Mutating a minibinder against the sporulation protein SirA

The binder covers a mostly helical surface of SirA, the sporulation inhibitor of replication protein from Bacillota, where aromatic and aliphatic side chains lie among charged ones. All structures and binding outcomes here are computational estimates, and none has been measured.

Target sequence: MYTYSIYHLTEEVAMYYFHKSSILYRFLREFESLPYRADLRRQFEYITDRICYDQILLSIQRHESTNLFVNIDKDKVSLYNRKAFISLHISEKQLKFHCKTLESAEELLFPILRSYHPLLFVVGDNIKNFGWITPLLEYSRLEQNEVLYS

Starting binder, 94 residues: NGSVFLLQIFLWMLRQSFEDAESEEQLRKAVRDYRDFKRMMKHIEKYKGPLSEEQRRELAEMMREVLATARRAVEETPTENRAEIRRQIARLGQ

Computed backbone of the complex, before any changes:
């Protein structure tokens, strides 16, 4: 069973760090290990946006189907079908989910989260795995402009 | 200008990259990453606004620490191209 944290990163972070996601991963891991450091906290607060609980619930509602069961208990959401189960916790600056495989998360959870917001960054808590939940084609074109060989 | 926090995160990573370097390849990557940082800093100043004097002083101190770490790293890491890499690091300080 694996645990992942998800952060809503700002457009500014996506613009500068799209191709530097390993830096984001290492920073977020450092912040989680040393949350009492004021400098790390100021940096974390600047690079992240608040997560909107109500908008996540609207996205869940849009993605309900006959093969997807959803149980919502305040900040805890359970998503399941015959094959897979995802437990999701919603907080002000972080989503946390548990899964047996990321394949199950891609089936049950990630479409809901992409509809909620494209700038979500996923960090493994007990596995070295990380990345953006959505391909950032818009920022890929900005990256091309930044490489104008100046 | 809050964009300074992005520059600080990058510099934190750069210091670790030089400090942890164990090969010529890792040193060269860290040098390239420092150049990426410099381009990012220029872009922020151009499009997000100038950094305050206090922000510039703090950033300059962090940049000096990274370059000092880089100078130590080139002397401590196995490489057949030490003089070339030493010159590249010196140019980063320009």
């Amino acid at each position: 069973m694996y645990t992942y944290s998800i952060y809503h990163l700002t457009e500014e972070v996506a613009m500068y760090y799209f191709h530097k996601s390993s830096i984001l991963y290492r920073f977020l891991r450092e912040f989680e290990s040393l949350p009492y450091r004021a400098d790390l906290r100021r940096q974390f607060e600047y690079i992240t946006d608040r997560i909107c609980y109500d908008q996540i619930l609207l996205s869940i509602q849009r993605h309900e189907s006959t093969n997807l069961f959803v149980n919502i208990d305040k900040d805890k959401v359970s998503l399941y079908n015959r094959k897979a189960f995802i437990s999701l916790h919603i907080s002000e600056k972080q989503l946390k989910f548990h899964c047996k495989t990321l394949e199950s998360a891609e089936e049950l959870l990630f479409p809901i989260l992409r509809s909620y917001h494209p700038l979500l960054f996923v960090v493994g808590d007990n596995i070295k795995n990380f990345g953006w939940i959505t391909p950032l084609l818009e920022y890929s074109r900005l990256e091309q402009n930044e490489v104008l060989y100046s | 200008n809050g964009s300074v926090f992005l520059l600080q995160i990058f510099l934190w990573m750069l210091r670790q990259s030089f400090e942890d370097a164990e090969s010529e390849e890792q040193l060269r990557k860290a040098v390239r990453d420092y150049r990426d940082f410099k381009r990012m800093m220029k872009h922020i100043e151009k499009y997000k606004g100038p950094l305050s004097e206090e922000q510039r002083r703090e950033l300059a101190e962090m940049m000096r620490e990274v370059l000092a770490t880089a100078r130590r790293a080139v002397e401590e890491t196995p490489t057949e191209n030490r003089a070339e890499i030493r010159r590249q690091i010196a140019r980063l300080g320009q």

The binder's first helix runs across target Tyr17, Ile23, Phe27, Tyr46 and Ile47, reaching Arg26, Glu30, Arg42 and Gln43. Its second helix meets target Glu12, Tyr16 and the loop residue Lys20. Each mutant is built on the best design so far and compared with it.

1. Binder His43 to Phe changes a second-helix residue that packs against target Tyr16 and hydrogen-bonds to it. Here the mutation sharply lowers predicted binding and is dropped. No reliable pose emerges, so the new contacts are unknown, though Phe lacks the ring nitrogens that let His hydrogen-bond.

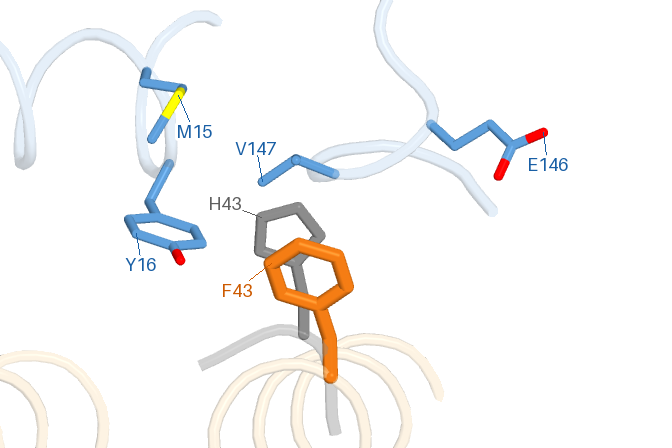
Binder His43 to Phe with target Met15, Tyr16, Glu146 and Val147, showing the old side chain in gray, the new in orange and target residues in blue. Only one of the repeated predictions is pictured each time, with dashes for its possible hydrogen bonds; a bond that most other predictions lack is treated as absent in the text.

2. Binder Phe5 to Tyr alters a first-helix ring lying against target Arg42, Gln43 and Tyr46. The predicted effect is a large improvement, and the mutation is carried forward. Tyr5 keeps the same partners, while binder Trp12 gains packing against target Phe27. The hydroxyl may suit these polar neighbours, although no new hydrogen bond appears to explain the gain.

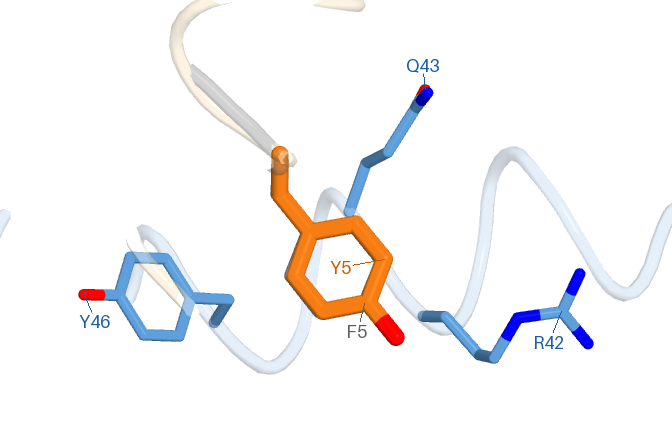
Binder Phe5 to Tyr with target Arg42, Gln43 and Tyr46.

3. Binder Asp36 to Arg reverses a second-helix charge that rests against target Lys20 in a salt bridge. With this mutation, contact with the target should weaken, so Asp stays. Arg36 only grazes Lys20, and a salt bridge from binder Asp20 to target Arg26 also disappears. Replacing attraction with like charges is the probable cause.

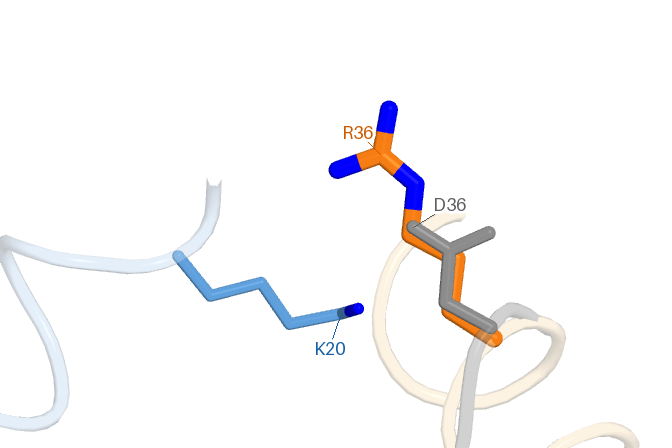
Binder Asp36 to Arg with target Lys20.

4. Binder Lys48 to Gly removes a second-helix side chain that packs against target Glu12 and forms a salt bridge with it. Predicted affinity roughly matches the best design so far, which keeps Lys. Gly48 has no lasting contact with the target, suggesting that this charge pair contributes little.

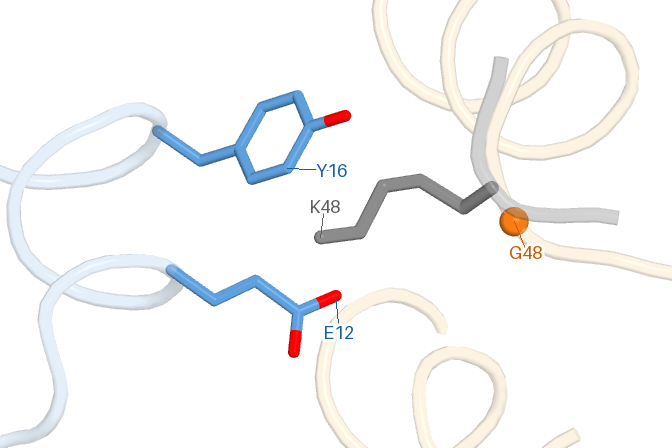
Binder Lys48 to Gly with target Glu12 and Tyr16.

5. Binder Ile44 to Phe enlarges a second-helix residue that sits against target Tyr16. The mutation lowers computed binding and is set aside. Phe44 still meets Tyr16, which binder Lys48 now also touches, and binder Ser17 gains a hydrogen bond to target Arg26. However, binder Leu6 leaves Tyr16, Phe10 loses its backbone hydrogen bond to target Tyr17, and Asp36 loses its salt bridge. The ring probably displaces its neighbours.

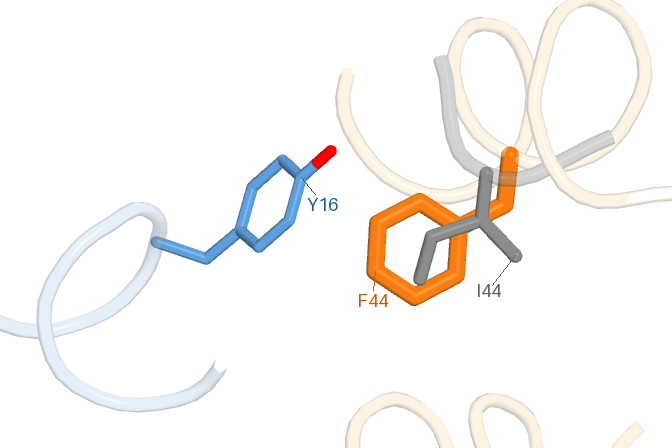
Binder Ile44 to Phe with target Tyr16.

6. Binder Ile44 to Ser puts a small polar group at the same contact with target Tyr16. The expected effect is a large reduction in binding, and Ile remains. Ser44 scarcely reaches Tyr16, and binder Ser3 loses its hydrogen bond to target Glu12. Together with the Phe mutant, this suggests a need for a medium-sized hydrophobic residue.

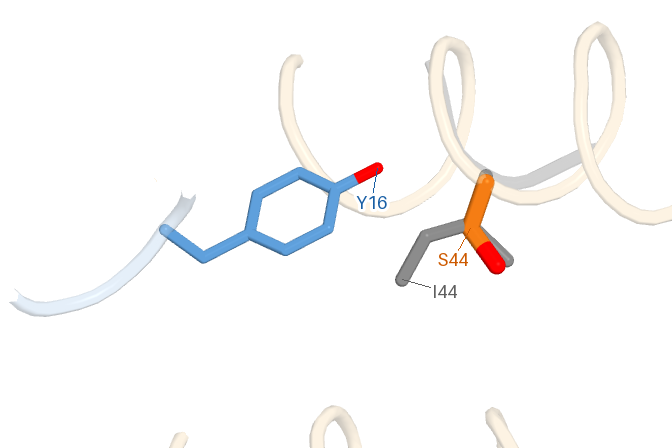
Binder Ile44 to Ser with target Tyr16.

7. Binder His43 to Phe, now in the design carrying Tyr5, again replaces the ring that packs and hydrogen-bonds with target Tyr16. Contact with the target is predicted to weaken greatly, so His stays. This time Phe43 settles against Tyr16, without the hydrogen bond. Binder Ser17 gains a hydrogen bond to target Arg26, while Lys48 stops packing against target Glu12. Ring packing alone seems insufficient here.

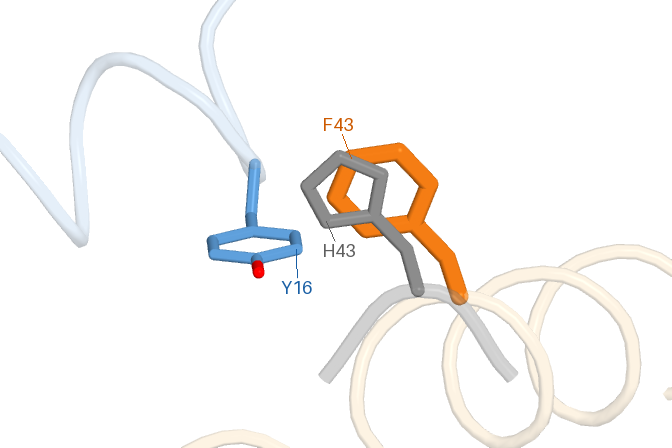
Binder His43 to Phe with target Tyr16.

8. Binder Gln8 to Arg changes a first-helix residue that hydrogen-bonds to target Gln43. Modelled affinity falls far below the best design so far, and the mutant is discarded. Arg8 still hydrogen-bonds to Gln43, so the contacts do not explain the loss. The added length or positive charge may be unwelcome.

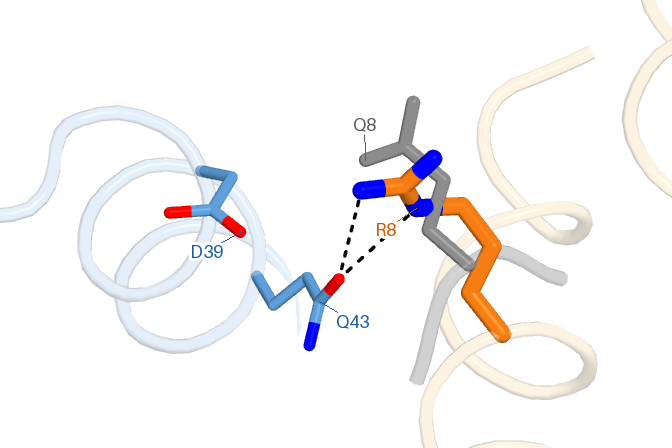
Binder Gln8 to Arg with target Asp39 and Gln43.

9. Binder Ile9 to Thr shrinks a first-helix residue nestled against target Phe27, Gln43 and Ile47. Here predicted binding drops steeply, and Ile is kept. Thr9 retains Phe27 and hydrogen-bonds to Gln43 but loses Ile47. Binder Tyr5 and Gln8 let go of Gln43, and Trp12 of target Arg26. Binder Leu6, Trp12 and Met13 newly touch target Val13, Leu40 and Phe27, respectively. These gains apparently cannot replace a well-fitted hydrophobic side chain.

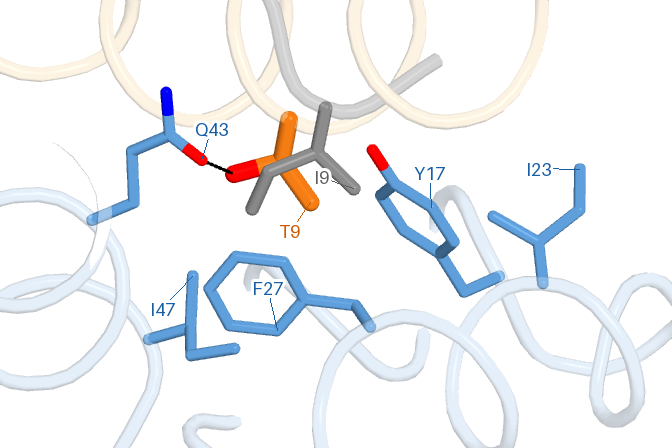
Binder Ile9 to Thr with target Tyr17, Ile23, Phe27, Gln43 and Ile47.

10. Binder Leu6 to Phe alters a first-helix residue that packs among target Glu12, Tyr16, Tyr17 and Tyr46, with a backbone hydrogen bond to Tyr17. The computed effect is a large reduction, so Leu stays. Phe6 keeps all these contacts and adds target Val13 and Ile47. Touching more residues need not mean fitting better, and the ring may crowd this pocket.

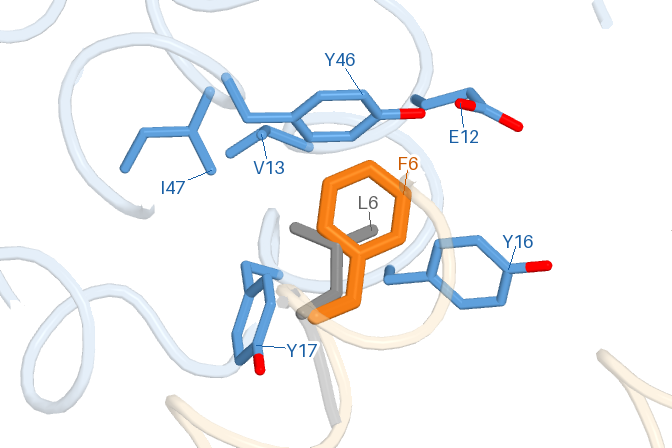
Binder Leu6 to Phe with target Glu12, Val13, Tyr16, Tyr17, Tyr46 and Ile47.

11. Binder Gln16 to Met swaps a first-helix residue that just brushes target Arg26. Contact with the target should persist about unchanged, and the mutation is not adopted. Met16 is equally marginal, so this position probably lies too far out to matter much.

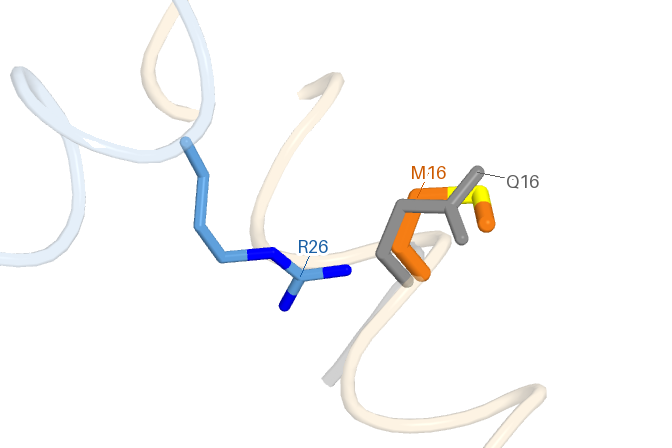
Binder Gln16 to Met with target Arg26.

12. Binder Leu6 to Met places a flexible, unbranched chain among target Glu12, Tyr16, Tyr17 and Tyr46. Predicted affinity decreases, and Leu is retained. Met6 preserves the old contacts and adds target Val13, but binder Phe10 loses its backbone hydrogen bond to Tyr17. Both Met and Phe reach farther than Leu, whose compact branched shape seems to fit best.

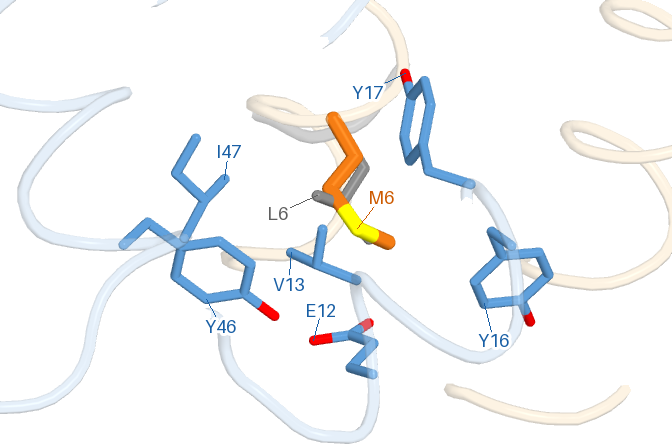
Binder Leu6 to Met with target Glu12, Val13, Tyr16, Tyr17, Tyr46 and Ile47.

13. Binder Ile9 to Tyr brings a large ring to the position touching target Phe27, Gln43 and Ile47. The mutation greatly lowers modelled binding and is dropped. The complex has no dependable pose from which to read contacts. Tyr may be too bulky where Thr was too small, and both add polarity to a largely hydrophobic site.

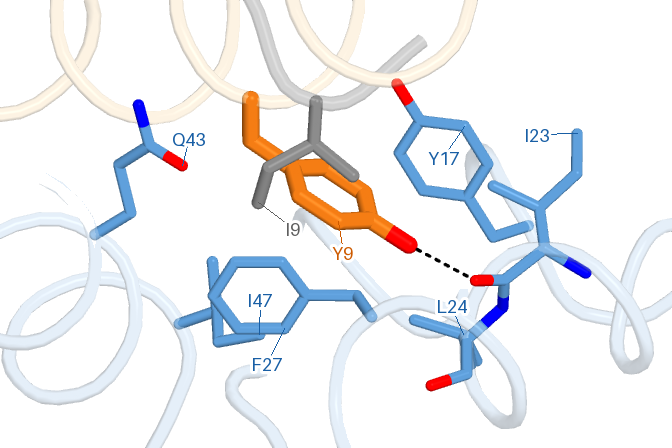
Binder Ile9 to Tyr with target Tyr17, Ile23, Leu24, Phe27, Gln43 and Ile47.

14. Binder Ser3 to Asn changes a residue at the start of the first helix that hydrogen-bonds to target Glu12 and, through backbone, to Tyr46. The predicted effect is a large reduction, so Ser remains. Asn3 hardly touches either partner. Binder Leu6 loses packing with target Tyr17, Trp12 with Phe27, and Asp36 loses its salt bridge. New contacts from binder Ser17 to target Arg26 and binder Lys48 to target Tyr16 do not compensate. Ser's short hydroxyl probably helps seat the helix.

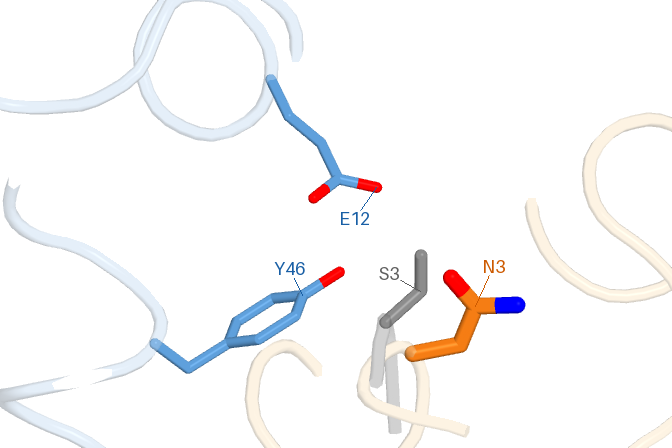
Binder Ser3 to Asn with target Glu12 and Tyr46.

15. Binder Met13 to Tyr replaces a first-helix side chain lying against target Ile23 and Arg26. With this mutation, contact with the target should strengthen, and it is carried forward. Tyr13 keeps both partners, and binder Met40 gains packing against target Lys20. A flat ring plausibly offers Ile23 and the long Arg26 side chain a broader, firmer surface.

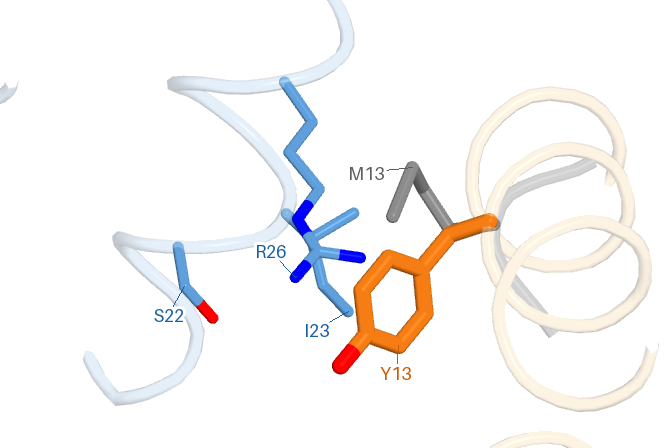
Binder Met13 to Tyr with target Ser22, Ile23 and Arg26.

The best design overall combines Phe5 to Tyr with Met13 to Tyr. Its interface is confidently modelled, and its predicted binding is far better than that of the starting design.

Final binder: NGSVYLLQIFLWYLRQSFEDAESEEQLRKAVRDYRDFKRMMKHIEKYKGPLSEEQRRELAEMMREVLATARRAVEETPTENRAEIRRQIARLGQ

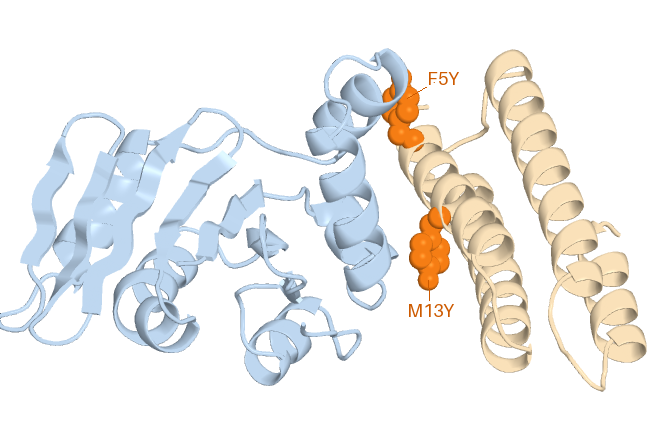
The whole final complex, with the target in pale blue, the binder in pale orange and the side chains that differ from the start as orange spheres.

Against SirA, the predictions favor closely fitted aliphatic residues at the core: binder Leu6 among target Tyr16, Tyr17 and Tyr46, binder Ile9 against target Phe27 and Ile47, and binder Ile44 on target Tyr16. They favor Tyr at binder positions 5 and 13, each beside a target arginine. Binder Phe10, Trp12 and Met40 add packing but remain untested.

The preferred polar contacts are binder Ser3 with target Glu12 and Tyr46, binder Gln8 with target Gln43, binder His43 with target Tyr16, and the acidic binder Asp36 opposite target Lys20. Binder positions 16 and 48 appear tolerant, on one substitution each. The predictions argue against aromatic rings at binder positions 6, 9 and 44, Met at 6, small polar residues at 9 and 44, Arg at 8 or 36, and replacements that give up the hydrogen bonds of Ser3 or His43.